Scientist: The target is a glyoxalase from Neptunomonas: MSKKVSPIPRGYRTVTPVIVVRGIQDAVEFYRGCFGAEPSQQVLSPDGLTVVAATLKIGNSFVRVMEESLENKILSPSALGGAAASLHLYINDIDTFWQQALDCGARPITALQDTYWGERHGIVVDPFGHHWSMASKIENLSKDELASRAKEAFAC

The starting design is a 64-residue minibinder: SELERQIRAIKQQMIALAEQIVREGRAAGIGPDDEDDTVPDEYLPTPRDLWIQYLQLLQRRAAQ

Predicted starting complex, target first:
């Protein structure tokens, strides 16, 4: 008769990040324009004039964004002076994504580079203080290759 | 110096980690798929953590 309820709503995974920003309108535009995010829902203040939360889709994953609320102890990296977590992205065209992030004002923490274990990897901090680690798998390494590369890179 | 000791130590850890991944991956290769000598995907985040620490140590050394 009725459809079975799915406890994990379609399109979600068990874990969905919720990040807090100062200046959510600018943040949603940054993620949409620079990270290719697709906004899907917004929550407005009771007077309907300001955005206080948004749902974004980046690739195949949902991320929620909330405006900071100091009175409710919902703090952004701007309020904390740092970020307590990083978000990790796997990206198909990482070079284009990386350059677009930098062009929009993200700053590198770790320069984008190929690693000895077969990923291309870098880390940025975005203008709202969130850390985004990103990688693309570029090789299917054999176990012998991994061991050999580690020795070559780090011996002496 | 203490920084040079830290750099040497983390290099040794990265070599040891690669050897551990090889040992564990080969121990798990029982049965018909033991011909696949590629590194399993679930190990990909593991070297990243030490790599980040290593790069931070190198940045500190370069700043001296």
């Amino acid at each position: 008769m009725s459809k079975k309820v799915s406890p994990i709503p379609r399109g979600y995974r068990t874990v969905t990040p919720v990040i807090v920003v100062r200046g959510i309108q600018d943040a949603v535009e940054f993620y949409r324009g620079c990270f290719g995010a697709e906004p899907s829902q917004q929550v407005l203040s009771p007077d309907g004039l300001t955005v206080v939360a948004a749902t974004l889709k980046i690739g195949n994953s949902f991320v929620r964004v909330m405006e900071e609320s100091l009175e409710n102890k919902i703090l952004s990296p701007s309020a904390l002076g740092g970020a307590a977590a990083s978000l990790h992205l796997y990206i198909n065209d990482i070079d284009t994504f990386w350059q677009q992030a930098l062009d929009c004002g993200a700053r590198p923490i770790t320069a984008l580079q190929d690693t000895y274990w077969g990923e291309r990897h870098g880390i940025v901090v975005d203008p709202f203080g969130h850390h985004w680690s990103m990688a693309s798998k570029i090789e299917n390494l054999s176990k012998d290759e991994l061991a050999s590369r580690a020795k070559e890179a780090f011996a002496c | 110096s203490e920084l040079e000791r830290q750099i040497r130590a983390i290099k040794q850890q990265m070599i040891a980690l690669a050897e551990q991944i090889v040992r564990e991956g080969r121990a798990a290769g029982i049965g018909p798929d033991d011909e696949d000598d590629t590194v399993p995907d679930e190990y990909l985040p593991t070297p990243r953590d030490l790599w980040i620490q290593y790069l931070q140590l190198l940045q500190r050394r370069a700043a001296q």

Where do they meet?

Colleague: Every structure and outcome here is predicted, and none is measured. The binder's first helix lies against a target helix running from Lys143 to Phe154, its loop follows target Leu141 to Asp144, and its second helix covers target Tyr116, Trp117 and nearby strands. Any residue numbered above 64 is the target's, and the others we discuss are the binder's. Each trial is compared with the baseline, the best design so far.

Scientist: In the first helix, Lys11 rests on Phe154, and Ile15 on Ala150, Lys151, Phe154 and Ala155. Is K11Y with I15T favourable or unfavourable for binding?

Colleague: Strongly unfavourable in the prediction, and no reliable pose emerges. Small, polar threonine may cover that largely nonpolar patch poorly, but either edit could be responsible.

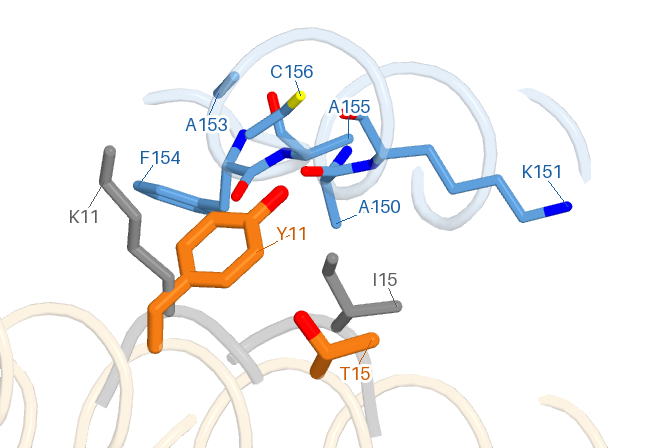
I15T and K11Y laid onto the earlier pose, with old side chains gray, new ones orange and target residues, including Ala150 and Phe154, blue. Each close-up shows one of several predicted models, with close polar atoms joined by dashes; some don't hold up in repeat predictions, and the text doesn't count them.

Scientist: Arg26 forms a salt bridge with Asp144, and Tyr54 in the second helix touches Phe154. Does R26K with Y54N bring stronger binding?

Colleague: No, predicted binding weakens greatly, leaving the binder's placement uncertain. Lysine's shorter reach or the lost aromatic ring could explain it.

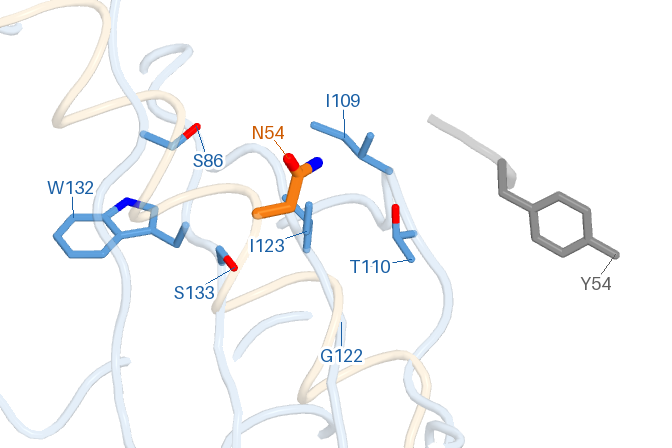
Y54N laid onto the earlier pose, with target Ile109, Thr110 and Ile123.

Scientist: Leu55 sits against Thr110 on a target strand. Can L55A be regarded as beneficial?

Colleague: No, it is predicted to be very detrimental. There is no dependable pose, and alanine is probably too short to reach the strand.

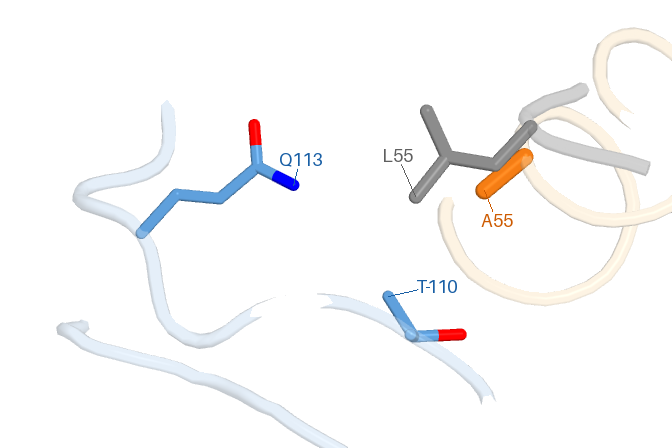
L55A with target Thr110 and Gln113.

Scientist: R26H replaces the arginine paired with Asp144. Would binding be weaker or stronger?

Colleague: Much weaker, the prediction suggests, with no clear docking position. Histidine, shorter and mostly uncharged, presumably cannot sustain the salt bridge.

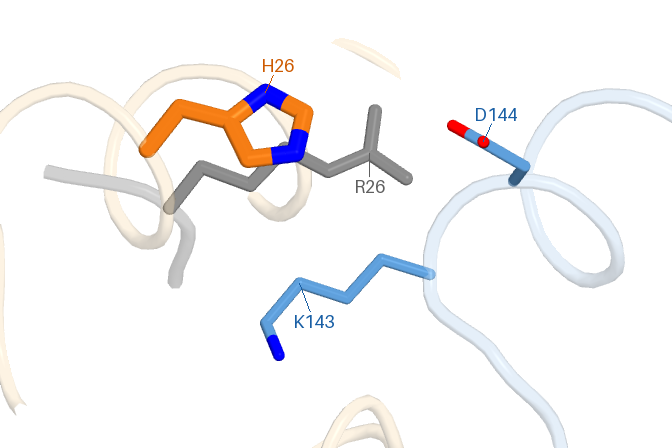
R26H with target Lys143 and Asp144.

Scientist: Loop residue Asp37 pairs with Lys143 but lies near the like-charged Asp144. With D37N, does the binder hold on differently?

Colleague: Yes, it is predicted to hold better, and this becomes the baseline. Asn37 makes a backbone-to-backbone hydrogen bond with Lys143 and a hydrogen bond to Asp144, which Val22 now touches too. Removing the repulsion seems worth more than the salt bridge.

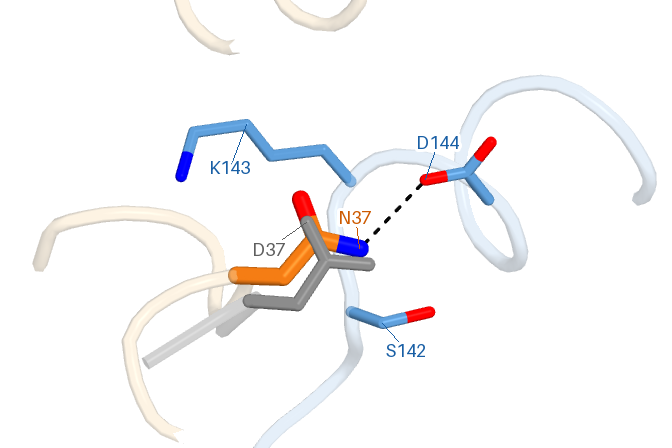
D37N with target Ser142, Lys143 and Asp144.

Scientist: Glu35 in the loop has no lasting target contact, and Leu55 now only grazes Thr110 and Gln113. Is E35P with L55Q predicted to strengthen or weaken binding?

Colleague: Predicted to strengthen it, so both carry forward. Gln55 settles against Thr110, while Pro35 finds no steady partner. Glutamine may suit this polar surface and proline may stiffen the loop, but their effects cannot be separated.

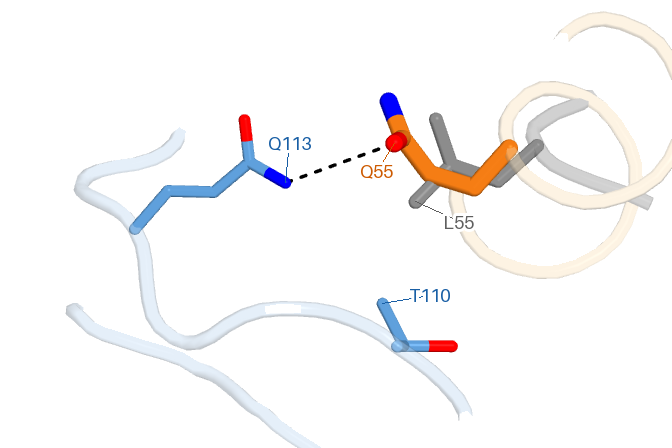
L55Q with target Thr110 and Gln113.

Scientist: Arg26 still bridges to Asp144. Is R26E favourable or unfavourable?

Colleague: Highly unfavourable, as computed. Glu26 keeps no stable contact, Val22 leaves Asp144, and Asp36 loses a backbone hydrogen bond to Lys143. An acid is probably repelled where arginine is attracted.

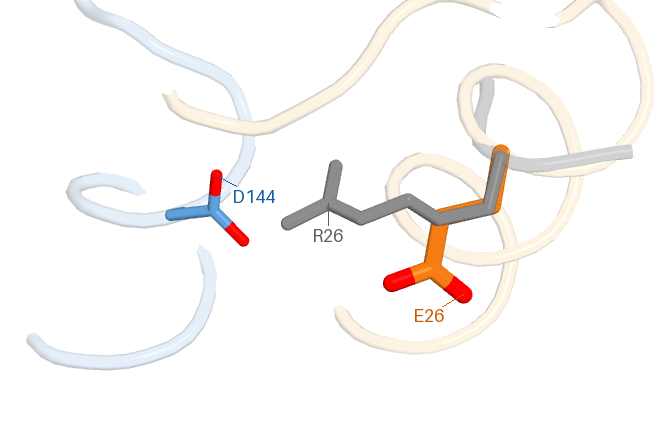
R26E with target Asp144.

Scientist: Thr38 in the loop has a backbone hydrogen bond to Lys143. Does T38Q bring stronger binding?

Colleague: No, predicted binding roughly matches the baseline, which stays. Gln38 only brushes Asn140 through Lys143, and the bonds from positions 36 and 38 both go, so they appear dispensable.

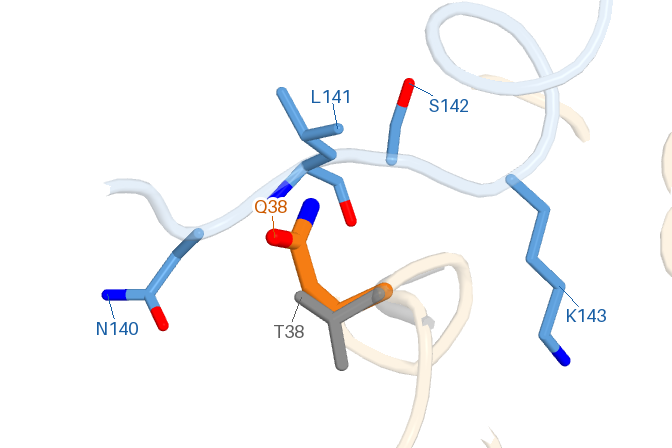
T38Q with target Asn140 through Lys143.

Scientist: In the second helix, Leu44 touches Glu119 and Tyr54 touches Phe154. Is L44W with Y54M beneficial?

Colleague: No, it is modelled as severely detrimental. Trp44 meets Trp117 and Lys137, and Met54 still reaches Phe154, so the contacts don't explain the drop.

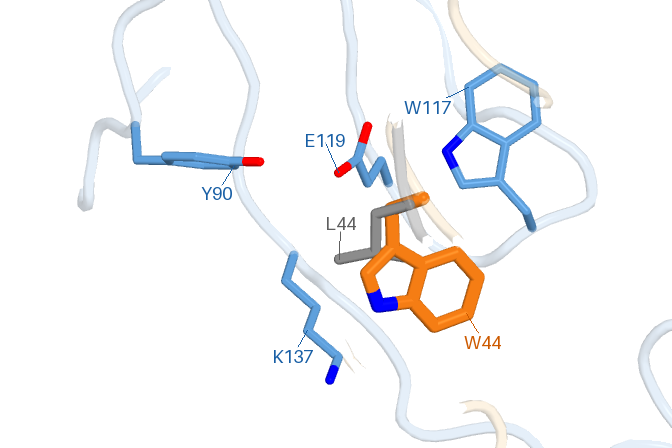
L44W with target Trp117, Glu119 and Lys137.

Scientist: In the first helix, Ile21 and Val22 lean on Lys143, and Val22 also on Asp144. Would I21M with V22D bind weaker or stronger?

Colleague: Far weaker is the expectation. Both keep their neighbours, but Asp22 puts a negative charge beside Asp144, and Arg26 loses its salt bridge. Repulsion is plausible, though methionine may contribute.

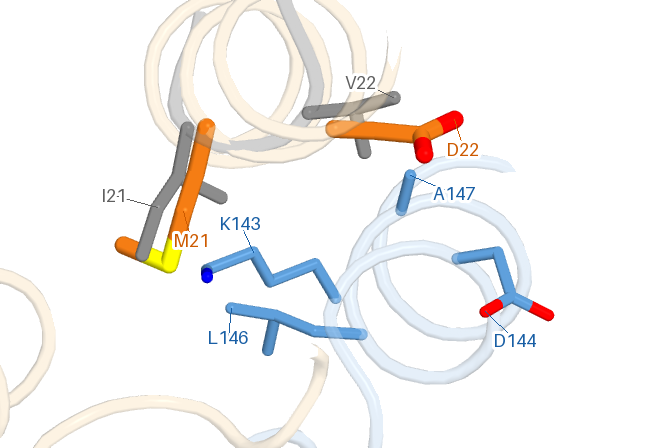
V22D and I21M with target Lys143, Asp144 and Leu146.

Scientist: Asn37 bonds to Lys143 and Asp144. Arg48 in the second helix lies against His88, Trp117 and His121, hydrogen-bonds to Tyr90 and pairs with Glu119. Does N37L with R48L change the hold?

Colleague: Yes, the modelled binder loses much of it. Leu37 has no persistent contact, Leu48 keeps only Trp117 and His121, and Val22 and Asp36 let go of Asp144 and Lys143, respectively. Leucine's inability to make polar side-chain bonds could matter at either site.

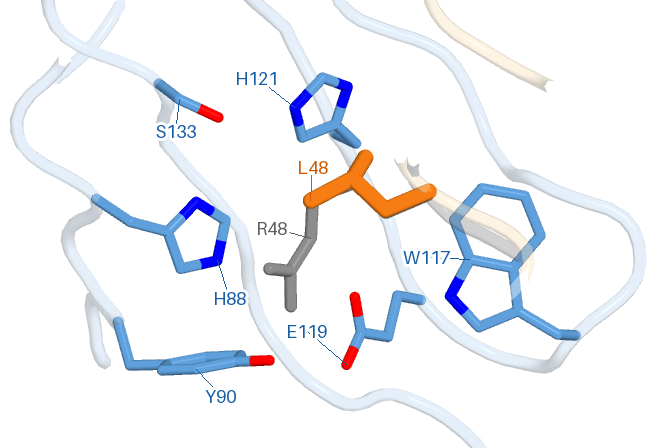
R48L with target His88, Tyr90, Trp117, Glu119 and His121.

Scientist: K11I alone changes the lysine resting on Phe154. Does that strengthen or weaken binding?

Colleague: It is predicted to weaken it sharply, with no trustworthy pose. A long, flexible chain may lie along the ring better than a branched one.

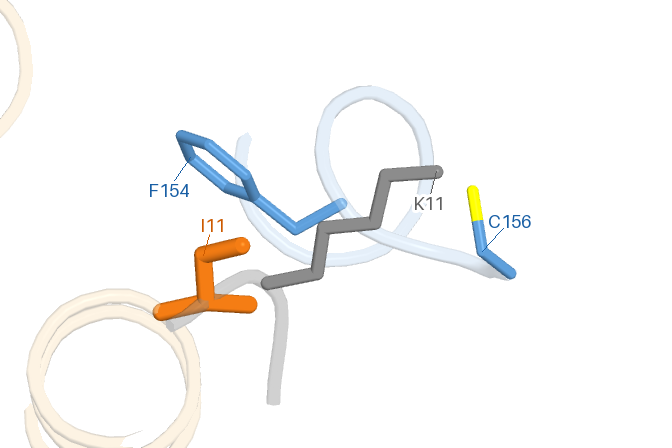
K11I with target Phe154 and Cys156.

Scientist: Pro47 in the second helix touches Trp117. Is P47L favourable or unfavourable?

Colleague: Favourable in the prediction, and it joins the baseline. Leu47 reaches both Tyr116 and Trp117. Asn37 and Pro40 gain packing against Lys143 and Arg48 hydrogen-bonds to His88, although Val22 leaves Asp144. Leucine probably covers the aromatic pair better, and removing proline may relax the helix.

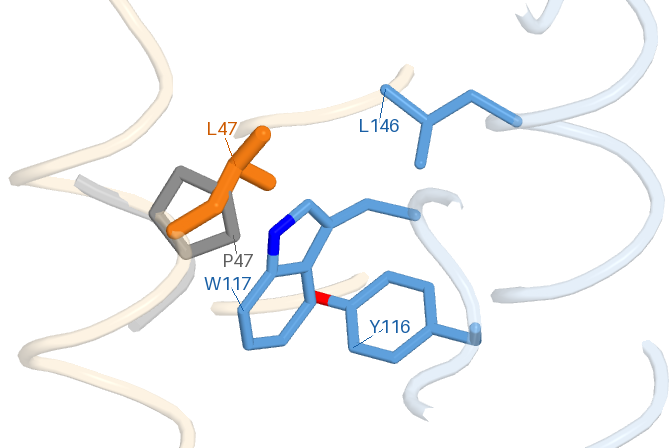
P47L with target Tyr116, Trp117 and Leu146.

Scientist: Met14 in the first helix contacts Tyr116 and Phe154, while Asn37 bonds to Lys143 and Asp144. Does M14E with N37L bring stronger binding?

Colleague: No, computed binding falls steeply. Glu14 keeps both neighbours and hydrogen-bonds to Tyr116, while Leu37 retains only the backbone bond. Val39 gains Lys143 and Ile15 loses Ala155. Burying a charge between rings, losing the Asp144 bond, or both may be the cost.

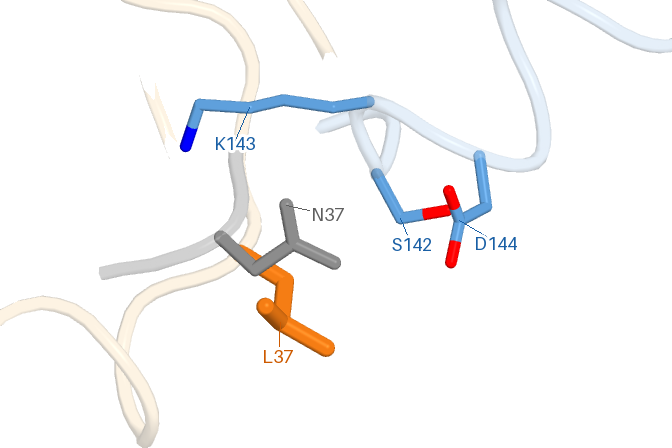
N37L with target Ser142, Lys143 and Asp144.

Scientist: Lys11 lies on Phe154, and Leu47 on Tyr116 and Trp117. Can K11M with L47T be considered beneficial?

Colleague: No, it is predicted to be detrimental. Both keep those partners, but Trp51 loses Thr115, and Gln55 loses Thr110 and a hydrogen bond to Gln113. Either edit might shift the second helix.

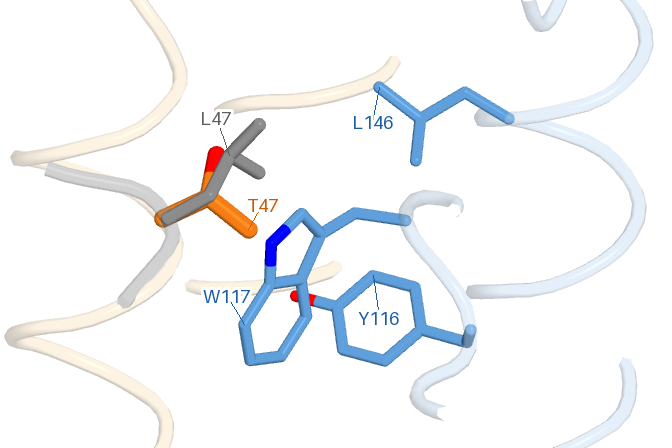
L47T with target Tyr116, Trp117 and Leu146.

Scientist: Thr38 has its backbone bond to Lys143, and Gln59, late in the second helix, hydrogen-bonds to the backbone of Ile109. Would T38D with Q59M bind weaker or stronger?

Colleague: Probably neither; predicted binding is roughly equal, and the baseline stands. Asp38 keeps the backbone bond, and Met59 rests against Ile109, perhaps an even trade for the hydrogen bond.

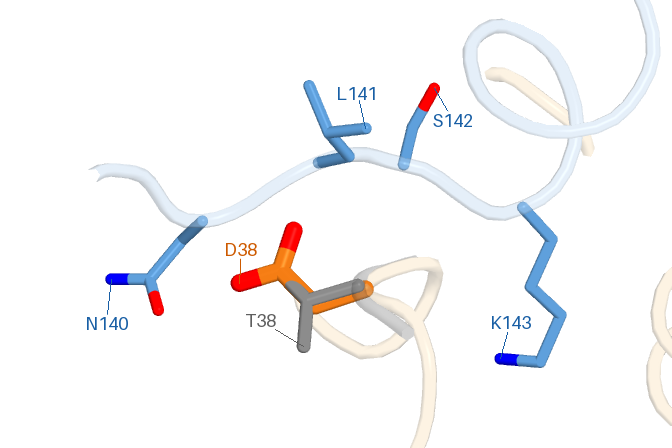
T38D with target Asn140 through Lys143.

Scientist: Ala18 in the first helix nestles against Leu146 and Ala147. Does A18V alter the hold?

Colleague: Yes, the predicted hold loosens. Val18 adds Ala150, Ile21 reaches Leu146, and Asn37 gains contacts with Ser142 and Lys143, but Ile15 loses Ala150, Lys151 and Ala155. The extra bulk seems to lever Ile15 away.

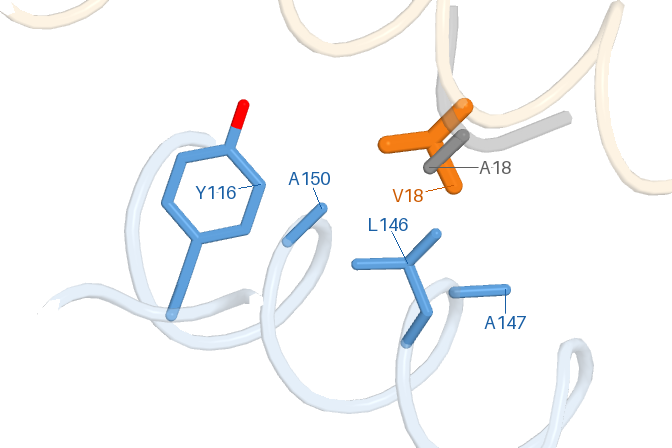
A18V with target Leu146, Ala147 and Ala150.

Scientist: Gln12 in the same helix just skims Phe154. Does Q12H strengthen or weaken binding?

Colleague: Neither; predicted binding stays about the same, and the edit is not kept. His12 makes no consistent contact, suggesting a peripheral position.

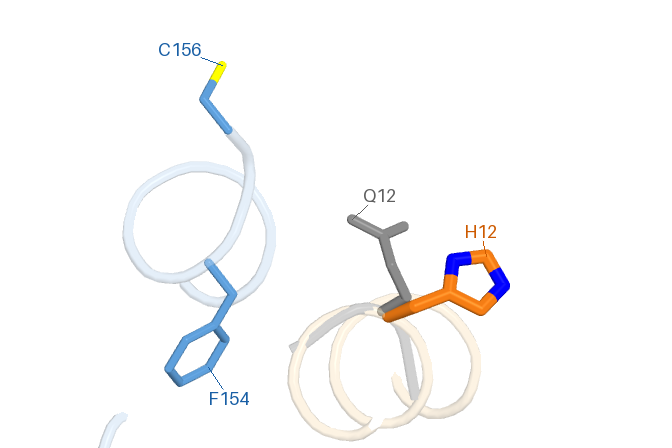
Q12H with target Phe154 and Cys156.

Scientist: Which design is best overall?

Colleague: The one carrying E35P, D37N, P47L and L55Q, predicted to bind far better than the start, with a confidently modelled interface: SELERQIRAIKQQMIALAEQIVREGRAAGIGPDDPDNTVPDEYLPTLRDLWIQYQQLLQRRAAQ

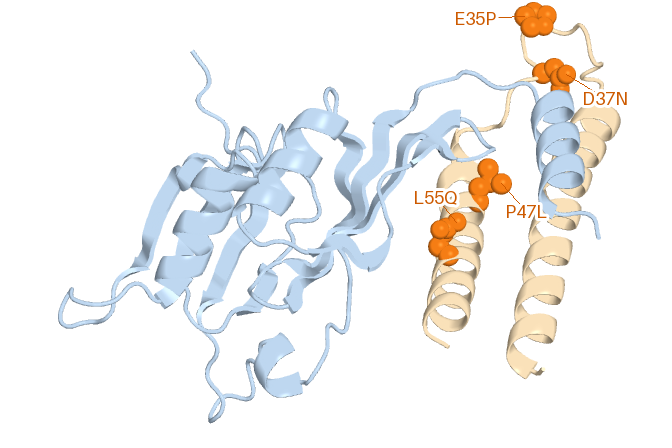
The final complex, with the target pale blue, the binder pale orange and the side chains from E35P, D37N, P47L and L55Q as orange spheres.

Scientist: What does this target want from a binder?

Colleague: The predictions favour close nonpolar cover for Tyr116, Trp117 and Phe154, with leucine at binder position 47 and lysine's long chain at 11. Met14, Ile15, Trp51 and Tyr54 complete that surface, though no trial isolates them. Small alanine suits position 18.

Around target Asp144, they favour arginine at 26 and a neutral hydrogen-bonding side chain at 37. Along the strands, the model has Arg48 bonding to His88 and Tyr90, and favours enough length at 55 to reach Thr110, as glutamine has. Positions 12, 38 and 59 look tolerant.

The things to avoid, by these predictions, are acids near Asp144, branching at 11, extra bulk at 18, truncation at 55 and, less certainly, nonpolar replacements at 37 and 48.